Reading a nanobody's contacts with a beta-galactosidase C-terminal domain

What does the binder cover on this target? It covers mostly an exposed face of beta strands, where leucine, valine, phenylalanine and alanine side chains make a greasy patch. Next to the patch, a loop offers two neighbouring leucines and a threonine, along with backbone groups that can form hydrogen bonds. Arginines, a glutamate and a histidine add charge and polarity around it. The target is the C-terminal domain of a Streptomyces beta-galactosidase, and the binder is a nanobody, a single antibody domain that binds mainly through three loops called CDRs.

How do we know what each mutation does? Only by calculation: a computational model predicts the interfaces and scores them, so the structures and the binding changes alike are computed, not measured. Whether any of these designs binds in reality is unknown.

Which two chains are involved? Residues are counted sequentially along each chain as shown, not by an antibody numbering scheme.

Target: MTGPYAGHRDVETAHRVTPDGTTLLFLLNHGARAAHLTAHAPAADLLTGKRVERGDALPLGPRSVAVLRLQ

Starting nanobody: QVQLQESGGGLVQAGGSLRLSCAASGTIYRIYFMGWYRQAPGKEREFVATIKENGSPRYADSVKGRFTISRDNAKNTVYLQMNSLKPEDTAVYYCAVFDFDLRNLRRIHLYWGQGTQVTVSS

Predicted complex (target, then binder):
């Protein structure tokens, strides 16, 4: 994995572009420990309803997923 | 492919209640989250509530205490009980299903329903 989250060996990313042109970033933590990520762009977290800004903490629990709507 | 069937929308007076339902069918791997989102005219689609497979819910601050999300895993169905409705709750409500296969990222799918109109008159 390359990109802003590449330093987390158990965290897998995927991007999907929706028909309206927005990008969804999926972050999947396959590991047994929490991953302590940092947001690299403004986003809306679709699973919690919270907004994040660049630099905000993104804790991702073990075997958990986050779905971020970019732009 | 997963198909979503939404129901329960309509016209209601302020202070009233509605219950939305959304049933998922088709080729389902694992429905990790189900949720409700809404979009008022001229606004972006906004988060209302989600619920994990284990029943753990999350709510937007604007609906906490008034809306209750629940799911029936045997029927792959999510519900939204909306009480104490306000005119600002008026929107098209969309069901969403997050269907994941954690072993194969080609199987990460987010499915949206076609939407059901909720109109709250003052």
């Amino acid at each position: 994995m390359t990109g802003p989250y590449a330093g987390h060996r158990d965290v897998e990313t995927a991007h999907r572009v929706t028909p309206d042109g927005t990008t969804l970033l999926f972050l999947l933590n396959h590991g047994a420990r929490a991953a302590h990520l940092t947001a690299h762009a403004p986003a809306a977290d679709l699973l919690t309803g919270k907004r994040v800004e660049r630099g905000d903490a993104l804790p991702l629990g073990p075997r958990s997923v986050a779905v971020l709507r970019l732009q | 492919q997963v198909q979503l069937q939404e129901s329960g929308g309509g016209l209601v007076q302020a202070g009233g209640s509605l219950r939305l339902s959304c049933a998922a069918s088709g080729t389902i791997y694992r429905i990790y989250f189900m949720g409700w989102y809404r979009q008022a005219p001229g606004k972006e689609r906004e988060f209302v509530a989600t619920i994990k497979e284990n029943g753990s819910p999350r709510y937007a601050d604007s609906v906490k205490g008034r809306f209750t999300i629940s799911r029936d895993n045997a029927k792959n169905t999510v519900y939204l009980q909306m009480n104490s409705l306000k005119p600002e709750d008026t929107a098209v409500y969309y069901c969403a299903v997050f269907d994941f296969d954690l072993r194969n990222l080609r199987r990460i799918h987010l499915y949206w329903g076609q939407g059901t109109q909720v109109t709250v008159s003052s």

Where does the starting nanobody touch the target? In its first CDR, Tyr32 lies against the target's Val65 and Phe33 against Leu47. In the second, Thr50 touches Leu47 and its side chain hydrogen-bonds to that residue's backbone. The long third CDR supplies Phe98 against Val67, Phe100 against Val65, Leu102 against Leu28, Leu105 against Glu12 and Leu28, Ile108 against Phe26 and Leu28, and Leu110 against Leu24. The backbone of Leu105 also hydrogen-bonds to Arg16. From the framework, Tyr37 reaches Leu46, and Phe47 covers Thr48 and Gly49. This design is the first current lead.

What happens when a positive charge in the third CDR gives way to a small polar side chain, p.Arg106Ser?

The variant ranks about level with the current lead, which stays in place. Arg106 has only a fleeting contact with the target's Arg16, and Ser106 has no more. Because the position takes so little part in the interface, its side chain probably matters little here.

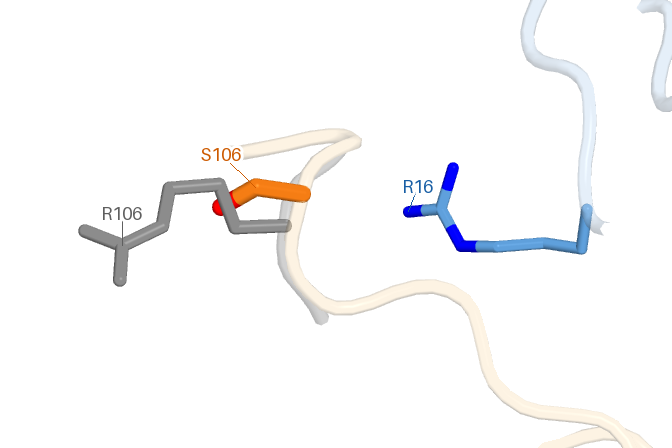
The p.Arg106Ser mutation near the target's Arg16, with the old side chain in gray, the new one in orange and the target residue in blue. Dashes in these pictures mark polar contacts in a single prediction; the text goes by what most predictions agree on, which may be fewer bonds.

What if a large aromatic in the third CDR is cut back to a methyl group, p.Phe98Ala?

This variant ranks worse, and the current lead is kept. Phe98 rests on the target's Val67, while for Ala98 the model finds no placement it can trust. The likely reason is lost hydrophobic bulk: alanine is too small to cover what phenylalanine covers.

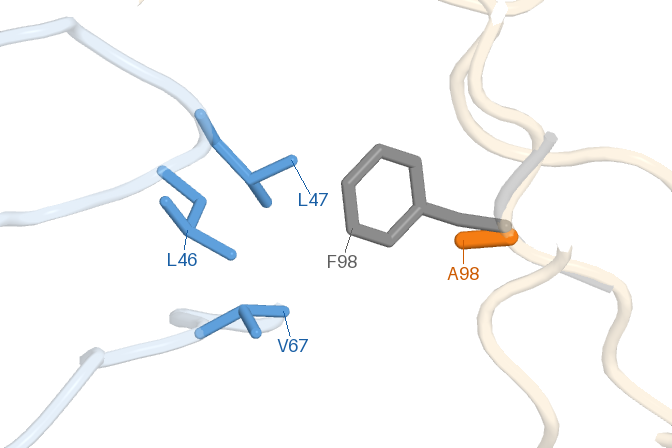
The p.Phe98Ala mutation, with the variant laid onto the earlier design's pose, beside the target's Leu46, Leu47 and Val67.

Can the middle of the third CDR take a proline, p.Leu102Pro?

The mutation is predicted to be harmful, so the current lead does not change. Leu102 sits against the target's Leu28, and with Pro102 no dependable pose emerges. Proline is rigid and restricts the backbone, which may keep the loop from its earlier shape.

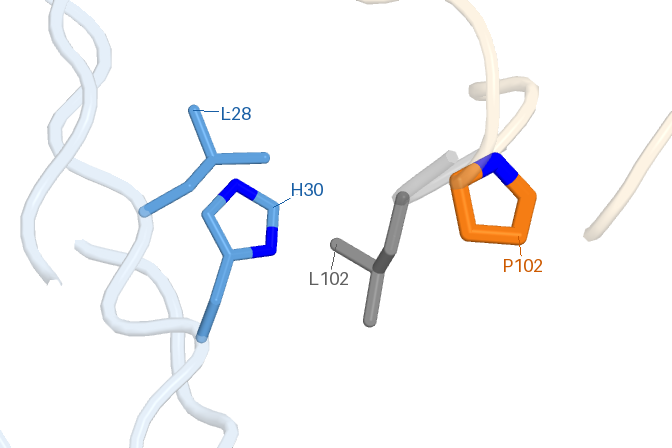
The p.Leu102Pro mutation beside the target's Leu28 and His30.

Does the first CDR need its tyrosine, or will a small aliphatic side chain do, as in p.Tyr32Val?

The modelled interaction gets weaker, and the current lead stands. Tyr32 lies along the target's Val65, whereas the valine variant has no reliable predicted pose. Valine is hydrophobic too, so what is missed is probably the size and flat face of an aromatic ring.

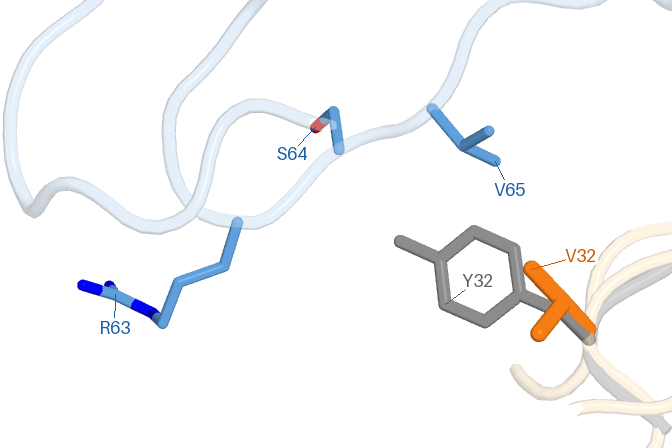
The p.Tyr32Val mutation, with the variant laid onto the earlier design's pose, beside the target's Arg63, Ser64 and Val65.

Late in the third CDR, what does swapping a greasy side chain for a charged one do, p.Ile108Arg?

It is predicted to be close to neutral, and the current lead remains. Ile108 touches the target's Phe26 and Leu28. Arg108 keeps Phe26, loses Leu28 and brings its positive charge near that of Arg16. Those changes would suggest a loss, so the contacts do not explain the even result.

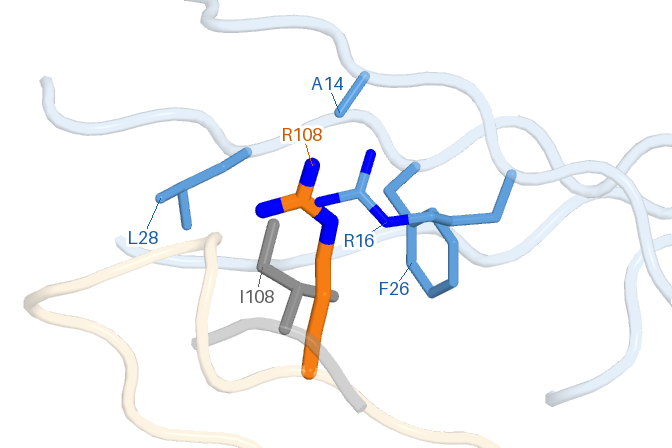
The p.Ile108Arg mutation beside the target's Ala14, Arg16, Phe26 and Leu28.

How does one hydrophobic side chain compare with another of similar size at the end of the third CDR, p.Leu110Met?

The variant ranks worse than the current lead, which is retained. Leu110 lies against the target's Leu24, and the methionine version yields no pose the model is sure of. Methionine is more flexible than leucine, which may cost some order, but the contacts alone do not settle the cause.

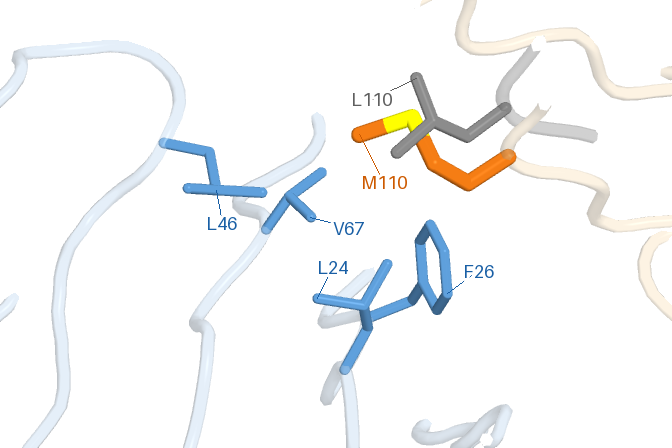
The p.Leu110Met mutation beside the target's Leu24, Phe26, Leu46 and Val67.

What if an arginine in the second CDR becomes an aromatic, p.Arg58Tyr?

The modelled interaction gets stronger, and this variant becomes the current lead. Arg58 makes only slight contact with the target's Leu47, but Tyr58 settles against both Leu47 and Thr48. An aromatic ring probably suits this leucine-rich loop better than a charged chain does. Nearby, the binder's Phe33 now also reaches Leu46 and Lys52 reaches Leu47, while Leu102 gives up Leu28.

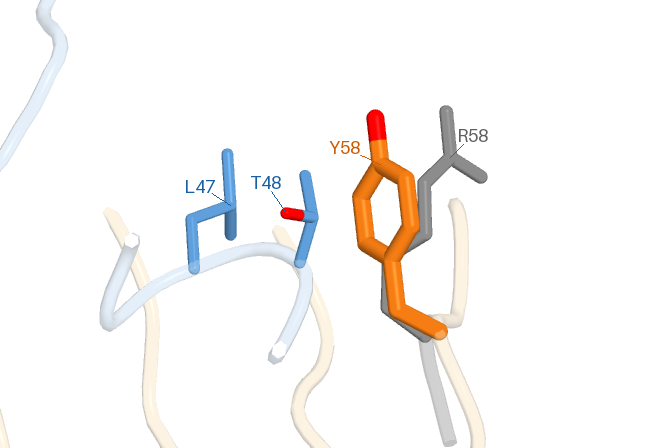
The p.Arg58Tyr mutation beside the target's Leu47 and Thr48.

Elsewhere in the second CDR, can a threonine be exchanged for a larger polar residue, p.Thr50Asn?

The mutation is predicted to destabilize the complex strongly, and the current lead holds. Thr50 touches the target's Leu47 and hydrogen-bonds through its side chain to that residue's backbone. With Asn50, no trustworthy pose remains. Asparagine can hydrogen-bond too, so its extra size and polarity beside a leucine are the likelier problem.

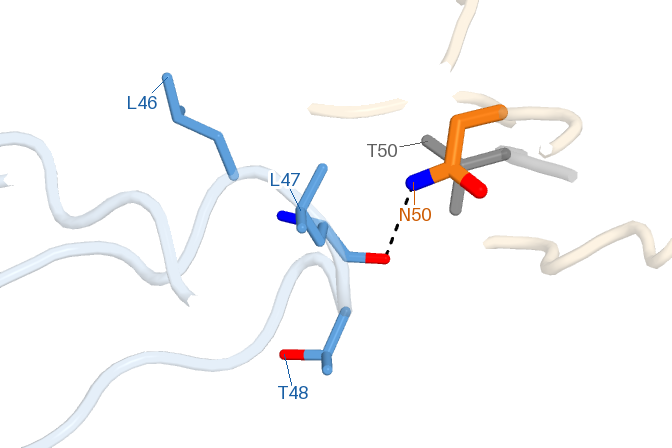
The p.Thr50Asn mutation beside the target's Leu46, Leu47 and Thr48.

Back in the first CDR, can leucine stand in for phenylalanine, p.Phe33Leu?

This variant ranks far worse, so the current lead is unchanged. Phe33 now spans the target's Leu46, Leu47 and Val67, and Leu33 leaves the model without a dependable pose. Since leucine is also hydrophobic, the missing aromatic ring is the probable cause.

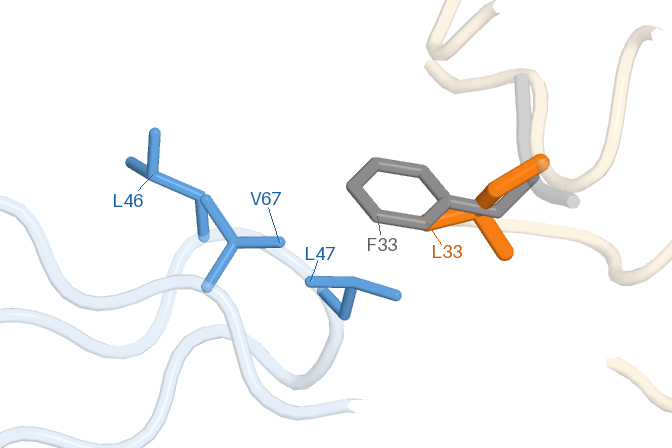
The p.Phe33Leu mutation beside the target's Leu46, Leu47 and Val67.

What does a still larger aromatic do in the first CDR, p.Tyr32Trp?

It is predicted to be harmless, with no real gain, and the current lead stays. Tyr32 touches the target's Val65 and hydrogen-bonds through its side chain to that residue's backbone. Trp32 loses the hydrogen bond, keeps Val65 and adds Ser64. A broad aromatic surface seems to be enough to hold this spot.

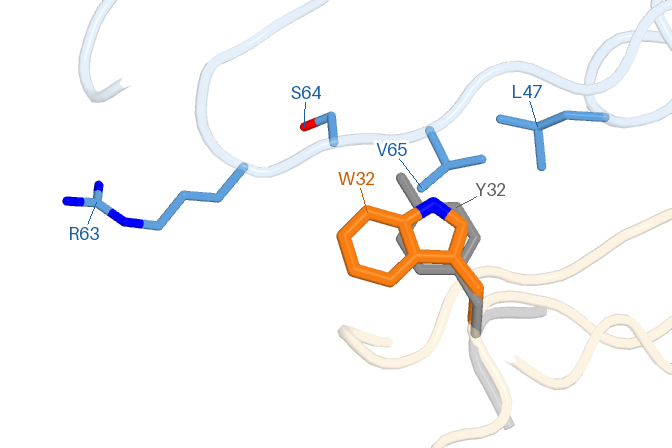
The p.Tyr32Trp mutation beside the target's Leu47, Arg63, Ser64 and Val65.

In the third CDR, what if a leucine becomes a positively charged residue, p.Leu105Arg?

The variant ranks better and becomes the current lead. Its contacts do not show why. Leu105 touches the target's Glu12 and Leu28 and hydrogen-bonds through its backbone to Arg16, yet Arg105 has no lasting contact at all. Attraction between its positive charge and the negative Glu12 is possible, but this pose does not show it. The binder's Leu102 does gain a contact with Arg63.

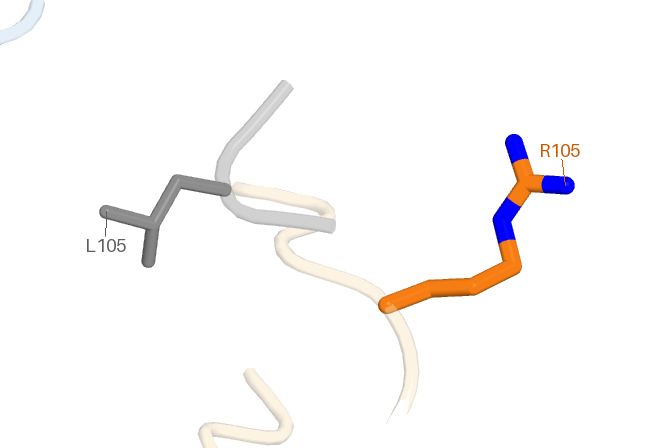
The p.Leu105Arg mutation, with the old binder laid onto the new pose; no target residue is close enough to be drawn.

Would a smaller, branched side chain serve in the first CDR, p.Phe33Val?

The modelled interaction gets weaker, and the current lead is kept. Phe33 covers the target's Leu46, Leu47 and Val67, but Val33 keeps only Leu47. The binder's Lys52 and Tyr58 also lose Leu47, and Phe98 trades Phe26 for Leu47. Without the ring, the side chain probably covers too little of the patch.

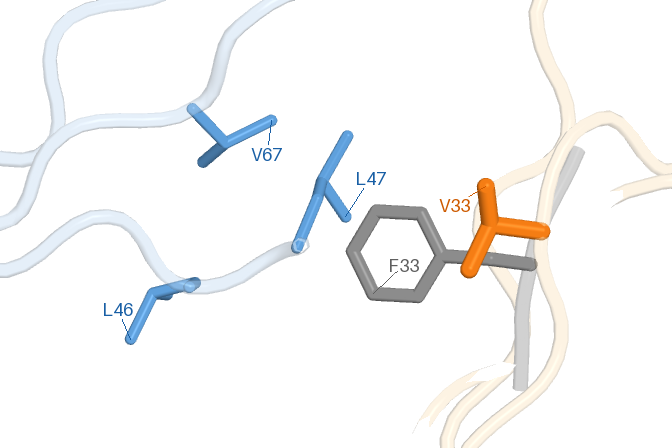
The p.Phe33Val mutation beside the target's Leu46, Leu47 and Val67.

What if the second CDR's threonine takes on a negative charge, p.Thr50Glu?

This mutation is predicted to be very harmful, and the current lead stands. Thr50's contact and side-chain hydrogen bond at the target's Leu47 give way to a variant with no reliable pose. Glutamate is larger than threonine and charged, a poor match for a leucine.

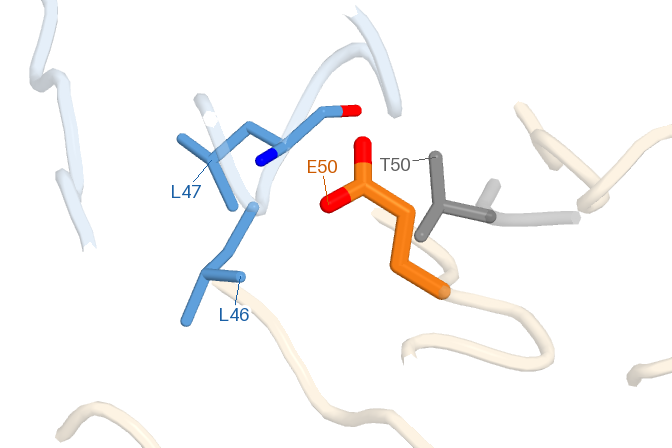
The p.Thr50Glu mutation beside the target's Leu46 and Leu47.

Does the nearby lysine need its charge, or can it be p.Lys52Met?

The variant ranks about the same, so the current lead remains. Lys52 lies against the target's Leu47, and Met52 hardly reaches it. That the loss goes unpunished suggests this contact contributes little.

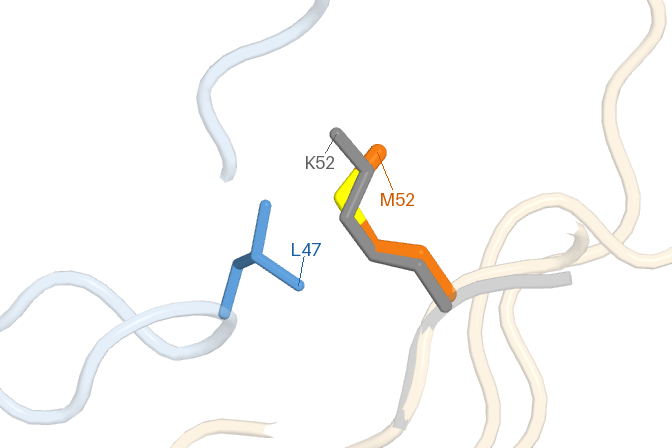
The p.Lys52Met mutation beside the target's Leu47.

Can a long, flexible hydrophobic chain replace the first CDR's phenylalanine, p.Phe33Met?

It is predicted to destabilize the complex by a wide margin, and the current lead does not move. Met33 keeps the target's Leu47 but loses Leu46 and Val67. Around it, the binder's Phe98 and Phe100 shift their contacts, while Lys52 and Tyr58 lose Leu47. Again the likely cost is the aromatic ring, which methionine's length does not replace.

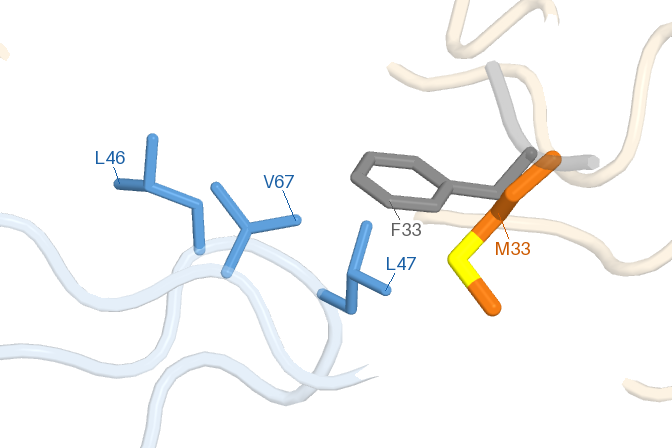
The p.Phe33Met mutation beside the target's Leu46, Leu47 and Val67.

What does adding a single hydroxyl group do in the third CDR, p.Phe98Tyr?

The variant ranks far worse, and the current lead is retained. Phe98 now touches the target's Phe26, Val65 and Val67, whereas Tyr98 touches Leu47 and Val67. The binder's Tyr32 also loses its contact and hydrogen bond at Val65. A polar hydroxyl is probably unwelcome among such greasy neighbours.

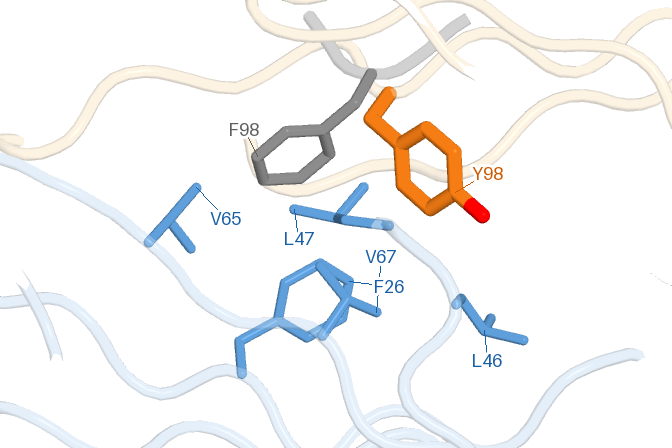
The p.Phe98Tyr mutation beside the target's Phe26, Leu46, Leu47, Val65 and Val67.

Must the next aromatic along stay aromatic, or can it be p.Phe100Ile?

The mutation is predicted to make little difference, so the current lead holds. Phe100 and Ile100 both touch the target's Leu28 and Val65. Hydrophobic character seems to be enough here, with or without a ring.

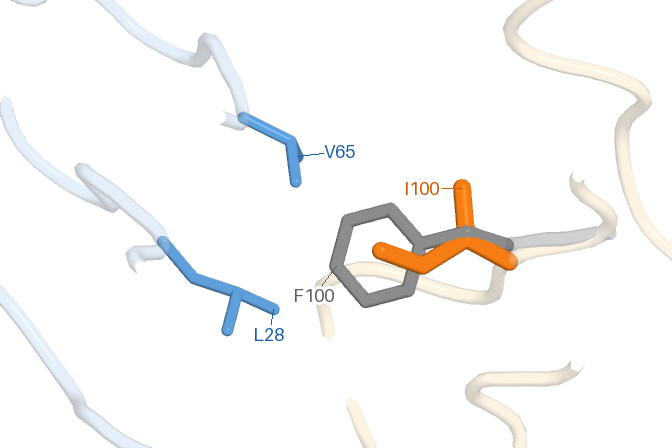
The p.Phe100Ile mutation beside the target's Leu28 and Val65.

And what if the leucine in the middle of the third CDR becomes an aromatic, p.Leu102Phe?

The mutation is predicted to stabilize the complex, and the variant becomes the current lead. Leu102 touches the target's His30 and Arg63. Phe102 keeps both and adds Leu28, Asn29, Ser64 and Val65, probably because its larger ring covers more surface. The binder's Phe47 gains Leu46 and Leu47, while Lys52 loses Leu47.

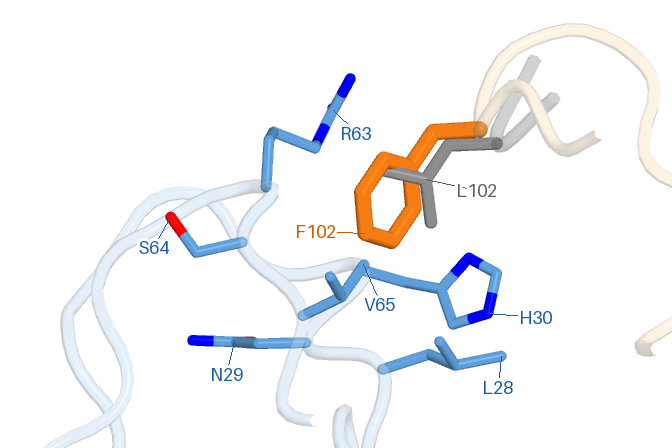
The p.Leu102Phe mutation beside the target's Leu28, Asn29, His30, Arg63, Ser64 and Val65.

Which design comes out best overall? It is the one carrying p.Arg58Tyr, p.Leu105Arg and p.Leu102Phe together, and it ranks far better than the starting nanobody.

Final nanobody: QVQLQESGGGLVQAGGSLRLSCAASGTIYRIYFMGWYRQAPGKEREFVATIKENGSPYYADSVKGRFTISRDNAKNTVYLQMNSLKPEDTAVYYCAVFDFDFRNRRRIHLYWGQGTQVTVSS

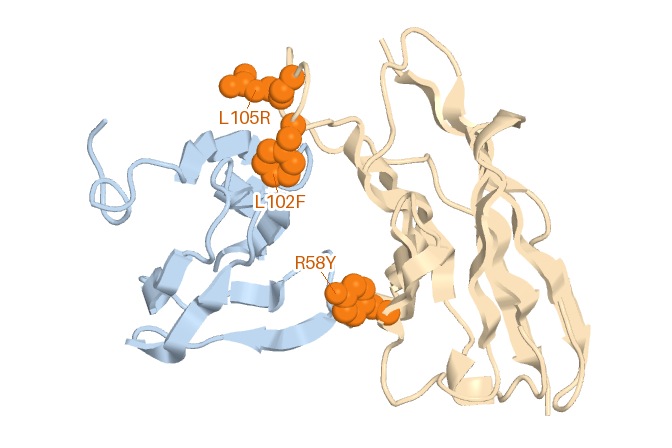
The whole final complex, with the target in pale blue, the binder in pale orange and the side chains that differ from the start as orange spheres.

What does this target want from a binder, then? The predictions favor aromatic side chains over its greasy patch. Phe33 resists all three replacements tried, and Phe98 tolerates neither a smaller residue nor an added hydroxyl. Position 32 accepts tyrosine or tryptophan but not valine. Aromatics also do well at 58, over the target's Leu47 and Thr48, and at 102, where proline fares badly. Position 100 seems to need only a hydrophobic residue, and leucine is preferred to methionine at 110.

Where does polarity help? Thr50, compact and hydrogen-bonded to the backbone of Leu47, is best left alone, since both larger polar replacements are predicted to be very harmful. Arginine is favored at 105. In the final model it forms a salt bridge with the target's Glu12, a plausible reason for its benefit, though the pose in which it first appears lacks that contact.

Where is there freedom? Positions 52 and 106 each accept the one change tried, and so does 108, despite arginine's awkward contacts there. The predictions advise against shrinking the key aromatics, placing polar groups against the greasy patch, or crowding Thr50's place beside Leu47.